# Designing a nanobody against a halobacterial output domain protein

The chosen site on the halobacterial output domain-containing protein posed a problem of mixed chemistry. Oily and aromatic side chains lay beside charged residues and exposed backbone, so a binder had to cover the nonpolar surface without leaving polar groups buried and unpaired. All structures and effects described here were computed, and none was confirmed by experiment.

Target sequence: MSTRIALDDWDRVVEELEAFGRGGEVTTDEDAVRLEFGNARVTVTRAGEVRTGMPLHDFEQTGEATLVLDHDAGELTVEGDDGEYTFRRPGG

Starting nanobody (VHH) sequence: EVQLVESGGGLVQPGGSLRLSCAASGFTFSTASLAWFRQAPGKEREFVAESNPGGFVAYGASVVGRFTMSRDDSKNTVYLQMNSLRAEDTAVYYCAAYIPVNRETSTTYWGQGTLVTVSS

Numbering is sequential along each chain and follows no antibody scheme. In the starting model, the binder surrounded the target's Leu56 with CDR and framework side chains, while the backbone of CDR2 paired with a target strand at Thr86 and Arg88. Each variant was made from the running best and compared with it. All changes were to the binder.

## F56R

The F56R variant's predicted grip on the target was far looser than before. Phe56 in CDR2 had rested against the target's Phe37, Phe87, Arg89 and Pro90, whereas the arginine variant could not be placed with confidence. Losing the ring and bringing a positive charge near target Arg89 probably both hurt. The starting design remained the running best.

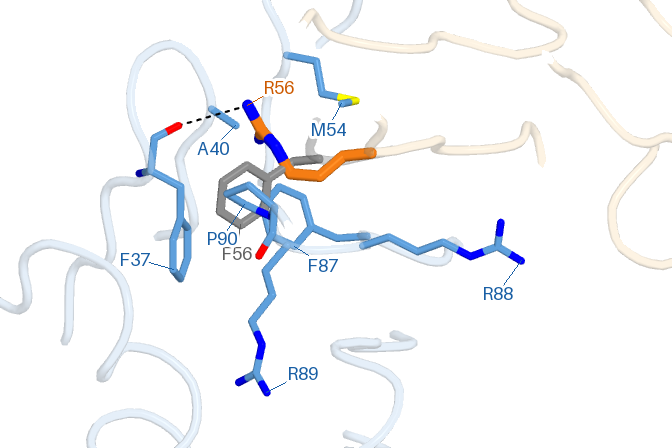
F56R with target Phe37, Phe87, Arg89 and Pro90, showing the old side chain in gray, the new one in orange and target residues in blue. In every panel, a dashed line is a polar contact in that particular model; the description keeps to bonds found in a majority of the models.

## A35T/A97P

A35T/A97P was flagged for a possible large loss of predicted affinity. Ala35 in CDR1 had touched target Leu56, and Ala97 in CDR3 had only grazed it. No reliable complex emerged, and the pair was dropped. Threonine may have crowded the leucine, or proline may have distorted the base of CDR3.

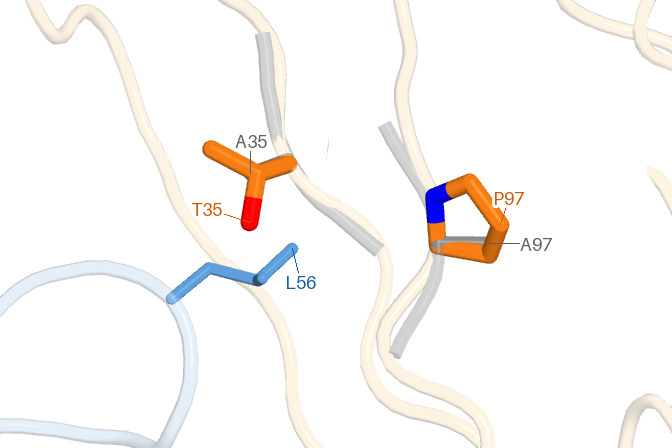
A35T/A97P beside target Leu56.

## E50I/A97M

The binder was changed by E50I/A97M, and severe impairment of binding was predicted. Glu50 in CDR2 had lain against target Met54 and Leu56 and hydrogen-bonded to the backbone of Leu56 and His57. Isoleucine cannot make those bonds, which may explain why the binding mode became uncertain, although the bulkier methionine at 97 could have contributed. Neither change was kept.

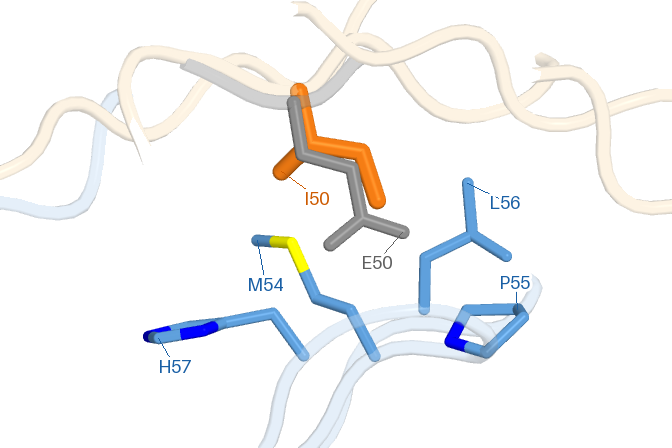
E50I with target Met54, Pro55, Leu56 and His57.

## S33R/S51L

As a result of S33R/S51L, much of the predicted affinity was lost. Ser33 in CDR1 had hydrogen-bonded to target Asn39 and touched Pro55, while Ser51 in CDR2 had just brushed Met54. Either larger side chain could have obstructed the fit, but the modelled complex was too uncertain to show which. Both serines stayed.

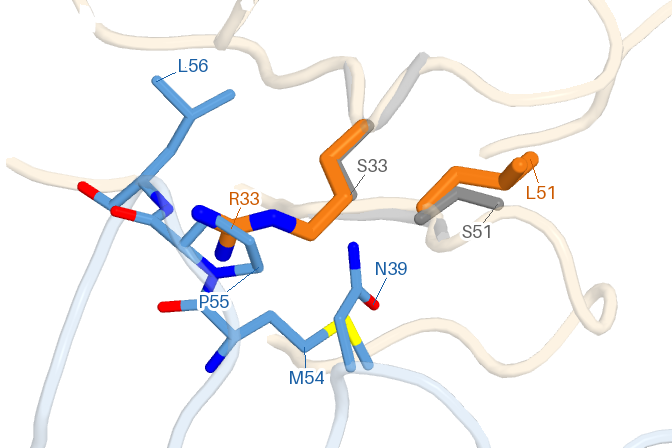
S33R/S51L laid onto the earlier design's pose, with target Asn39, Met54, Pro55 and Leu56.

## A35F/E50S

The binder with A35F/E50S was predicted to be a far weaker hit than the running best. It had no dependable position on the target and was discarded. Phenylalanine added a ring where a methyl group had met target Leu56, and serine was probably too short to reach the backbone that Glu50 had held.

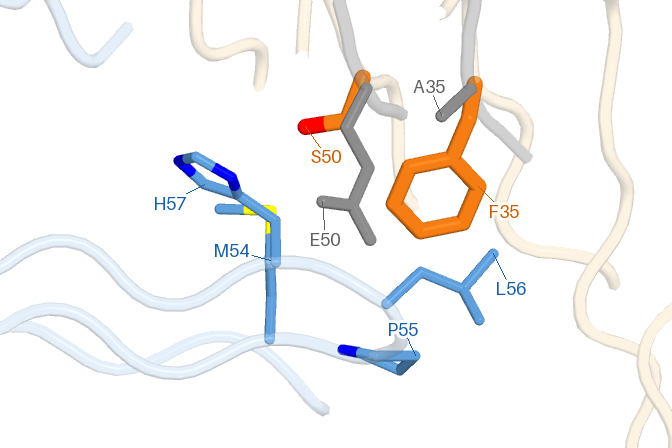
A35F/E50S with target Met54, Pro55, Leu56 and His57.

## S33I/Y98R

The S33I/Y98R variant's modelled grip was looser than before. Ile33 touched target Pro55 and Leu56 but gave up the serine's hydrogen bond to Asn39. In CDR3, Tyr98 had covered both Pro55 and Leu56, whereas Arg98 reached only the leucine. Either loss could have mattered, and the variant was set aside.

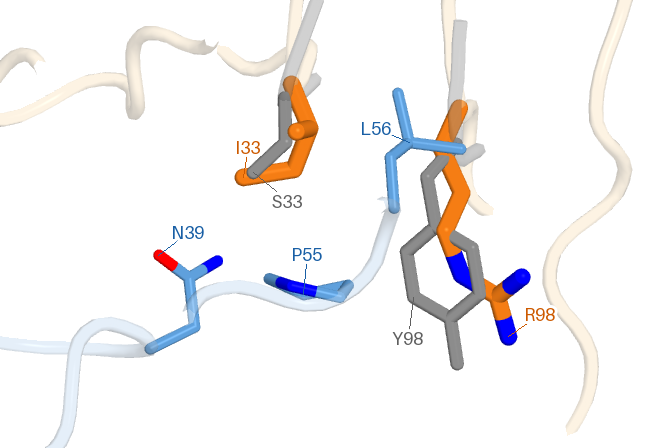
S33I/Y98R with target Asn39, Pro55 and Leu56.

## Y98R

Y98R alone was flagged as making little difference to predicted affinity. Arginine now met both target Pro55 and Leu56, as tyrosine had, presumably through its long carbon chain. Position 98 therefore did not seem to require a ring, and the previous loss probably stemmed from S33I, alone or in combination. The starting design was retained.

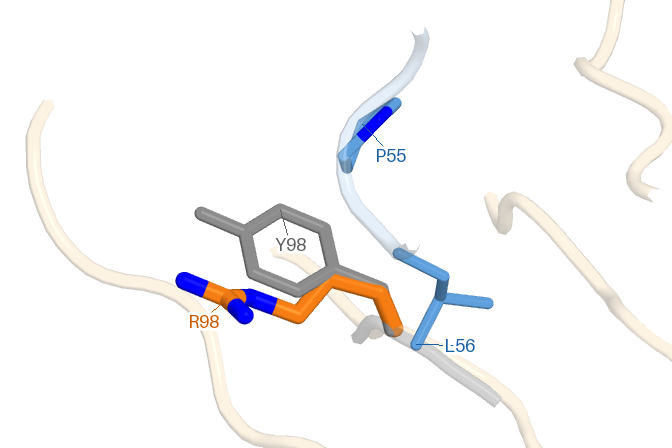
Y98R against target Pro55 and Leu56.

## F56L/Y98S

The binder was changed by F56L/Y98S, which impaired computed binding. Its new leucine kept target Phe37, Phe87 and Arg89 but exchanged Pro90 for Met54, and Ser98 no longer reached Pro55. Binder Asn52 and Thr108 also lost touch with target Met54 and Leu56, respectively. New contacts from binder Ala58 and Ala61 to target Phe87 and Glu84 apparently did not make up for the smaller side chains, and the pair was dropped.

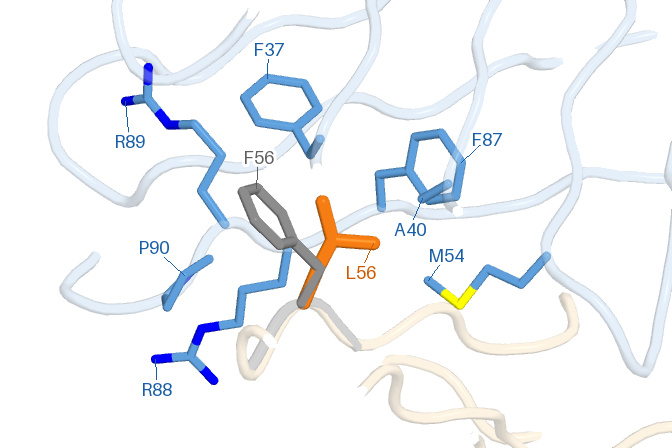
F56L with target Phe37, Met54, Phe87, Arg89 and Pro90.

## V57E

As a result of V57E, predicted affinity was gained. Val57 in CDR2 had held target Arg88 only through a backbone hydrogen bond. Glutamate kept that bond and added a salt bridge to the same arginine, the likely source of the gain.

Elsewhere, binder Glu50 gained a hydrogen bond and close contact with the side chain of target His57, and Ala61 formed a backbone bond to target Glu84, while Asn52 lost contact with target Met54. This variant became the running best.

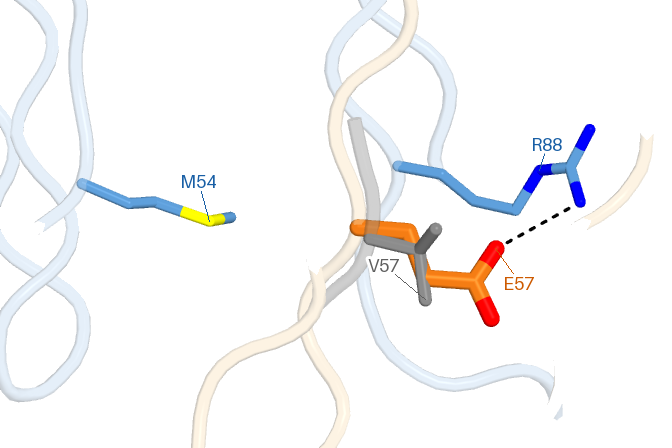
V57E with target Arg88 and Met54.

## E50H/Y98D

The binder with E50H/Y98D was a far weaker predicted hit than the running best. His50 bonded to the backbone of target Pro55, but the glutamate's bonds to Leu56 and His57 were gone. Asp98 still touched target Pro55 and Leu56, placing a short, charged side chain against nonpolar surface. Both changes plausibly carried a cost, and neither was kept.

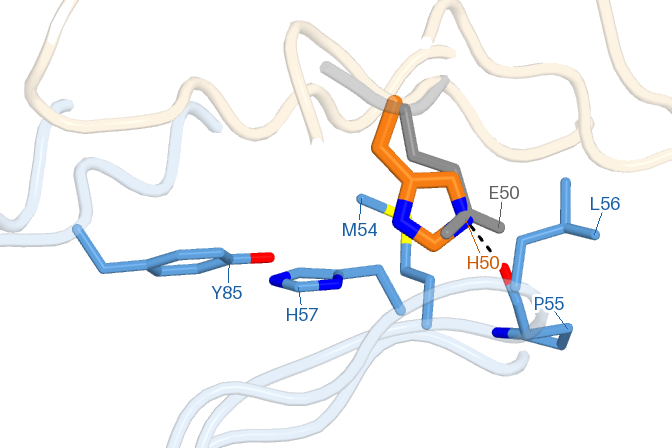
E50H with target Met54, Pro55, Leu56, His57 and Tyr85.

## Y59K

The Y59K variant's computed grip was looser than before. Lysine preserved the backbone hydrogen bond from this CDR2 position to target Thr86, so the contacts did not explain the loss. The ring may have supported the binder's own strand, or the new charge may have been unwelcome near target Arg88. Tyr59 stayed.

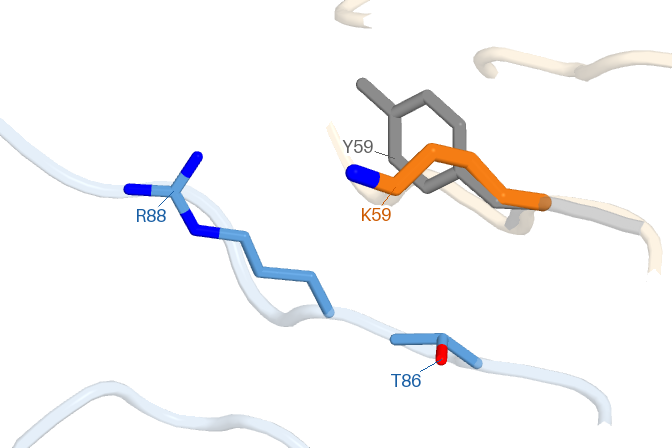
Y59K with target Thr86 and Arg88.

## F56Y/Y98H

F56Y/Y98H was flagged for a possible gain in predicted affinity. Tyr56 met the same target residues as phenylalanine had (Phe37, Phe87, Arg89 and Pro90), and His98 still covered Pro55 and Leu56. Both changes preserved a flat ring while adding polarity, which may suit partly exposed positions. The unchanged contacts could not show which one helped, and both joined V57E in the running best.

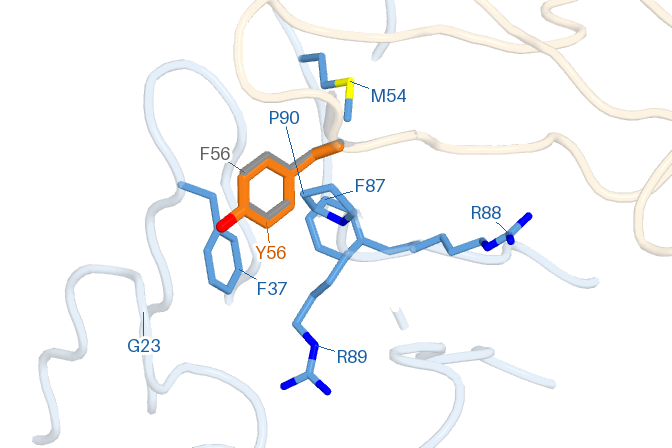
F56Y with target Phe37, Phe87, Arg89 and Pro90.

## G54S/H98L

The binder was changed by G54S/H98L, and modelled binding was heavily impaired. Like the glycine it replaced in CDR2, Ser54 only skimmed target Pro90, and Leu98 kept the contacts with Pro55 and Leu56. The binder's framework Phe37 lost touch with target Leu56, while Ala58 gained contact with target Met54. These shifts hinted at altered seating but hardly explained so large a loss. The pair was discarded.

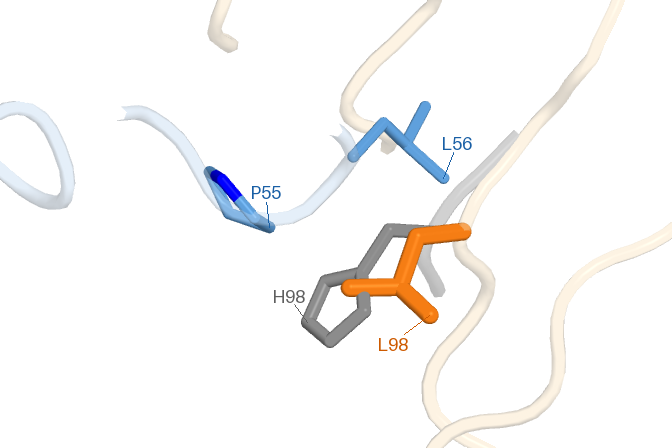
H98L against target Pro55 and Leu56.

## E50M

As a result of E50M, predicted affinity fell sharply. Methionine is similar to glutamate in length but cannot replace its hydrogen bonds to target Leu56 and His57, and the variant had no credible binding mode. This single change gave the clearest evidence that position 50 needed its carboxylate as well as its bulk. Glu50 was retained.

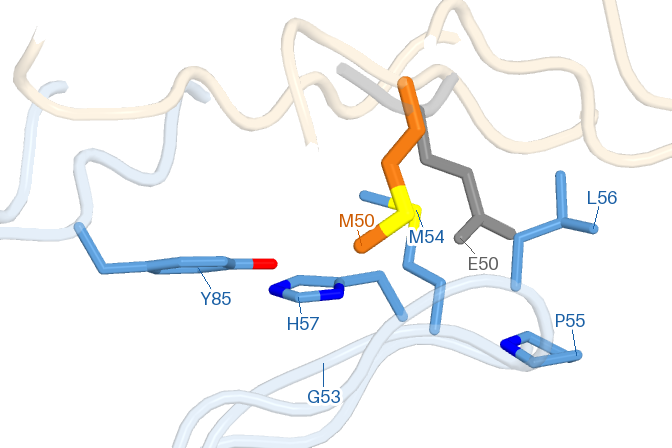
E50M with target Met54, Pro55, Leu56 and His57.

## E50F/P53T

The binder with E50F/P53T was predicted to be a much weaker hit than the running best. Again the modelled complex was unreliable. Phenylalanine removed the carboxylate that had held target Leu56 and His57, while threonine replaced a CDR2 proline that had lightly touched target Asn39. After E50M, the change at 50 seemed explanation enough, though P53T was not tested alone. Neither was kept.

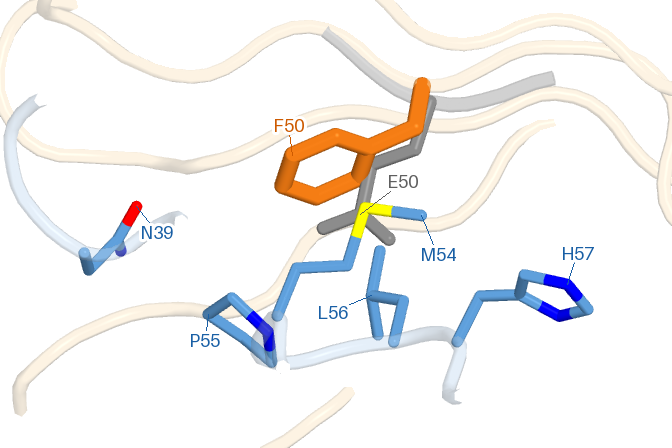
E50F with target Asn39, Met54, Leu56 and His57.

## L34M/N52D

The L34M/N52D variant's predicted grip was looser than before. Position 34 in CDR1 stayed at the fringe of target Leu56. In CDR2, Asn52 had hydrogen-bonded to target Asn39 and the backbone of Phe37, whereas Asp52 bonded to the backbone of Asn39 and leaned against that residue and Met54. Aspartate lacks the amide's hydrogen-bond donor, a plausible but unisolated cause. The pair was dropped.

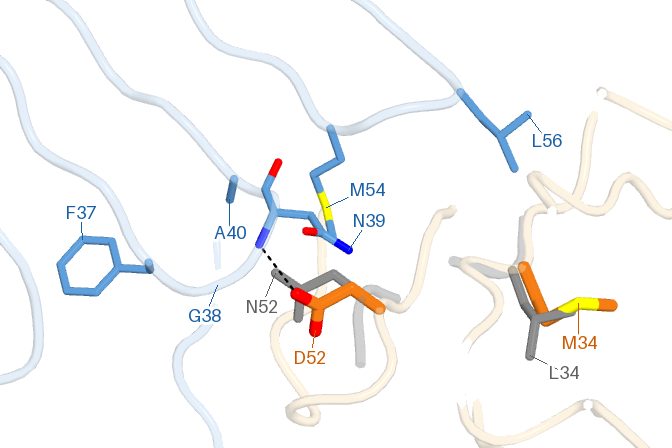
L34M/N52D with target Phe37, Asn39, Met54 and Leu56.

## G54L/V101L

G54L/V101L was flagged for a possible rise in predicted affinity. Gly54 had only grazed target Pro90, and Leu54 extended that light contact to Phe37 and Gly38. Position 101 in CDR3 made no lasting contact with the target before or after. A little extra nonpolar cover may have helped, but an indirect effect through CDR3 was also possible. Both changes entered the running best.

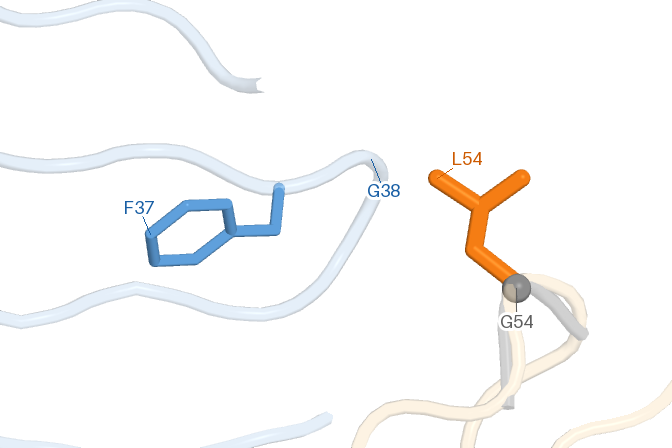
G54L beside target Phe37 and Gly38.

## Y56H

The binder was changed by Y56H, and impaired binding was predicted. Histidine still touched target Phe37, Phe87, Arg89 and Pro90, although binder Thr108 lost contact with target Leu56. The smaller, more polar ring probably covered this largely nonpolar patch less well. Tyr56 stayed.

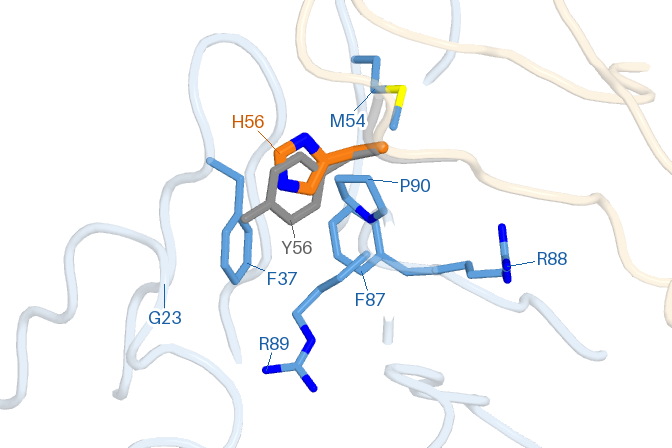
Y56H with target Phe37, Phe87, Arg89 and Pro90.

## L54D/T108V

As a result of L54D/T108V, computed affinity was lost. Asp54 brushed target Phe37, Gly38 and Pro90 as leucine had. In CDR3, Val108 kept the threonine's contact with target Leu56, and Ala96 gained one. A carboxylate may have suited the nonpolar edge near position 54 poorly, but the two changes were not separated. Neither was carried forward.

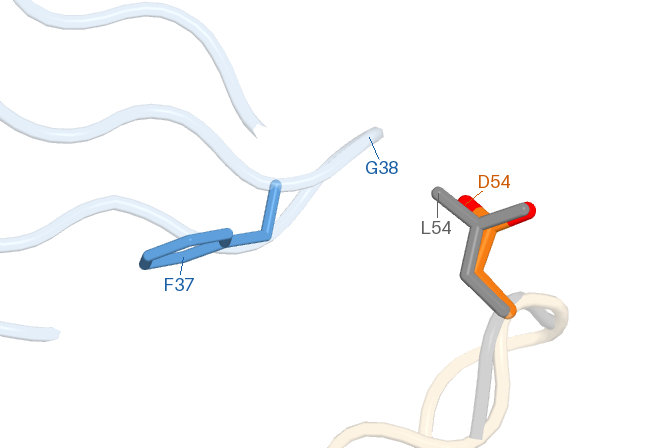
L54D beside target Phe37 and Gly38.

## The resulting design

The best design overall carried G54L/F56Y/V57E/Y98H/V101L. It was predicted to bind far better than the starting nanobody, with a confidently modelled interface.

Final sequence: EVQLVESGGGLVQPGGSLRLSCAASGFTFSTASLAWFRQAPGKEREFVAESNPLGYEAYGASVVGRFTMSRDDSKNTVYLQMNSLRAEDTAVYYCAAHIPLNRETSTTYWGQGTLVTVSS

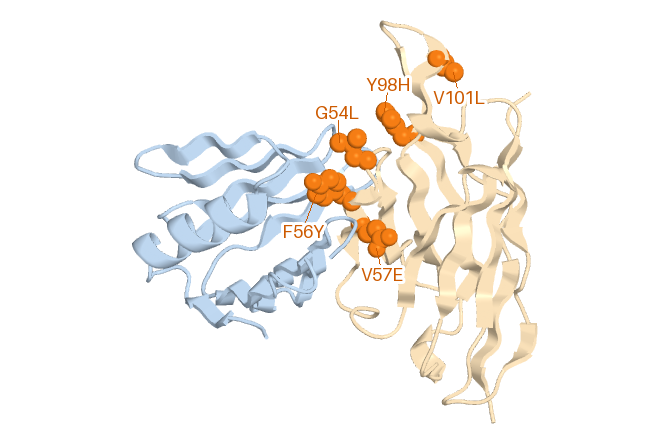
The whole final complex, with the target in pale blue, the binder in pale orange and side chains that differ from the start as orange spheres.

## What this target wants from a binder

The predictions favored a polar anchor within nonpolar surroundings. Binder Glu50 held the target's Leu56 and His57 by hydrogen bonds, and every variant replacing it fared far worse. Binder Ala35, Phe37, His98 and Thr108 surrounded target Leu56, with framework Phe47 against His57. Position 98 accommodated tyrosine, histidine or arginine, while serine, aspartate and leucine appeared only in pairs with weaker predicted binding.

Along CDR2, the predictions favored a large aromatic ring at 56 against target Phe37, Phe87, Arg89 and Pro90, and a glutamate at 57 to pair with target Arg88. Backbone bonds from binder positions 57, 59 and 61 tied the nanobody to the target strand. Small polar side chains, Ser33 and Asn52, served target Asn39. Leucine at 54 was favored only tentatively, since it arrived together with V101L.

The clearest things to avoid, on these predictions, were loss of the carboxylate at 50, arginine or histidine at 56, and lysine at 59. Paired changes also argued, less firmly, against extra bulk at 33 or 35 and against aspartate at 52 or 54.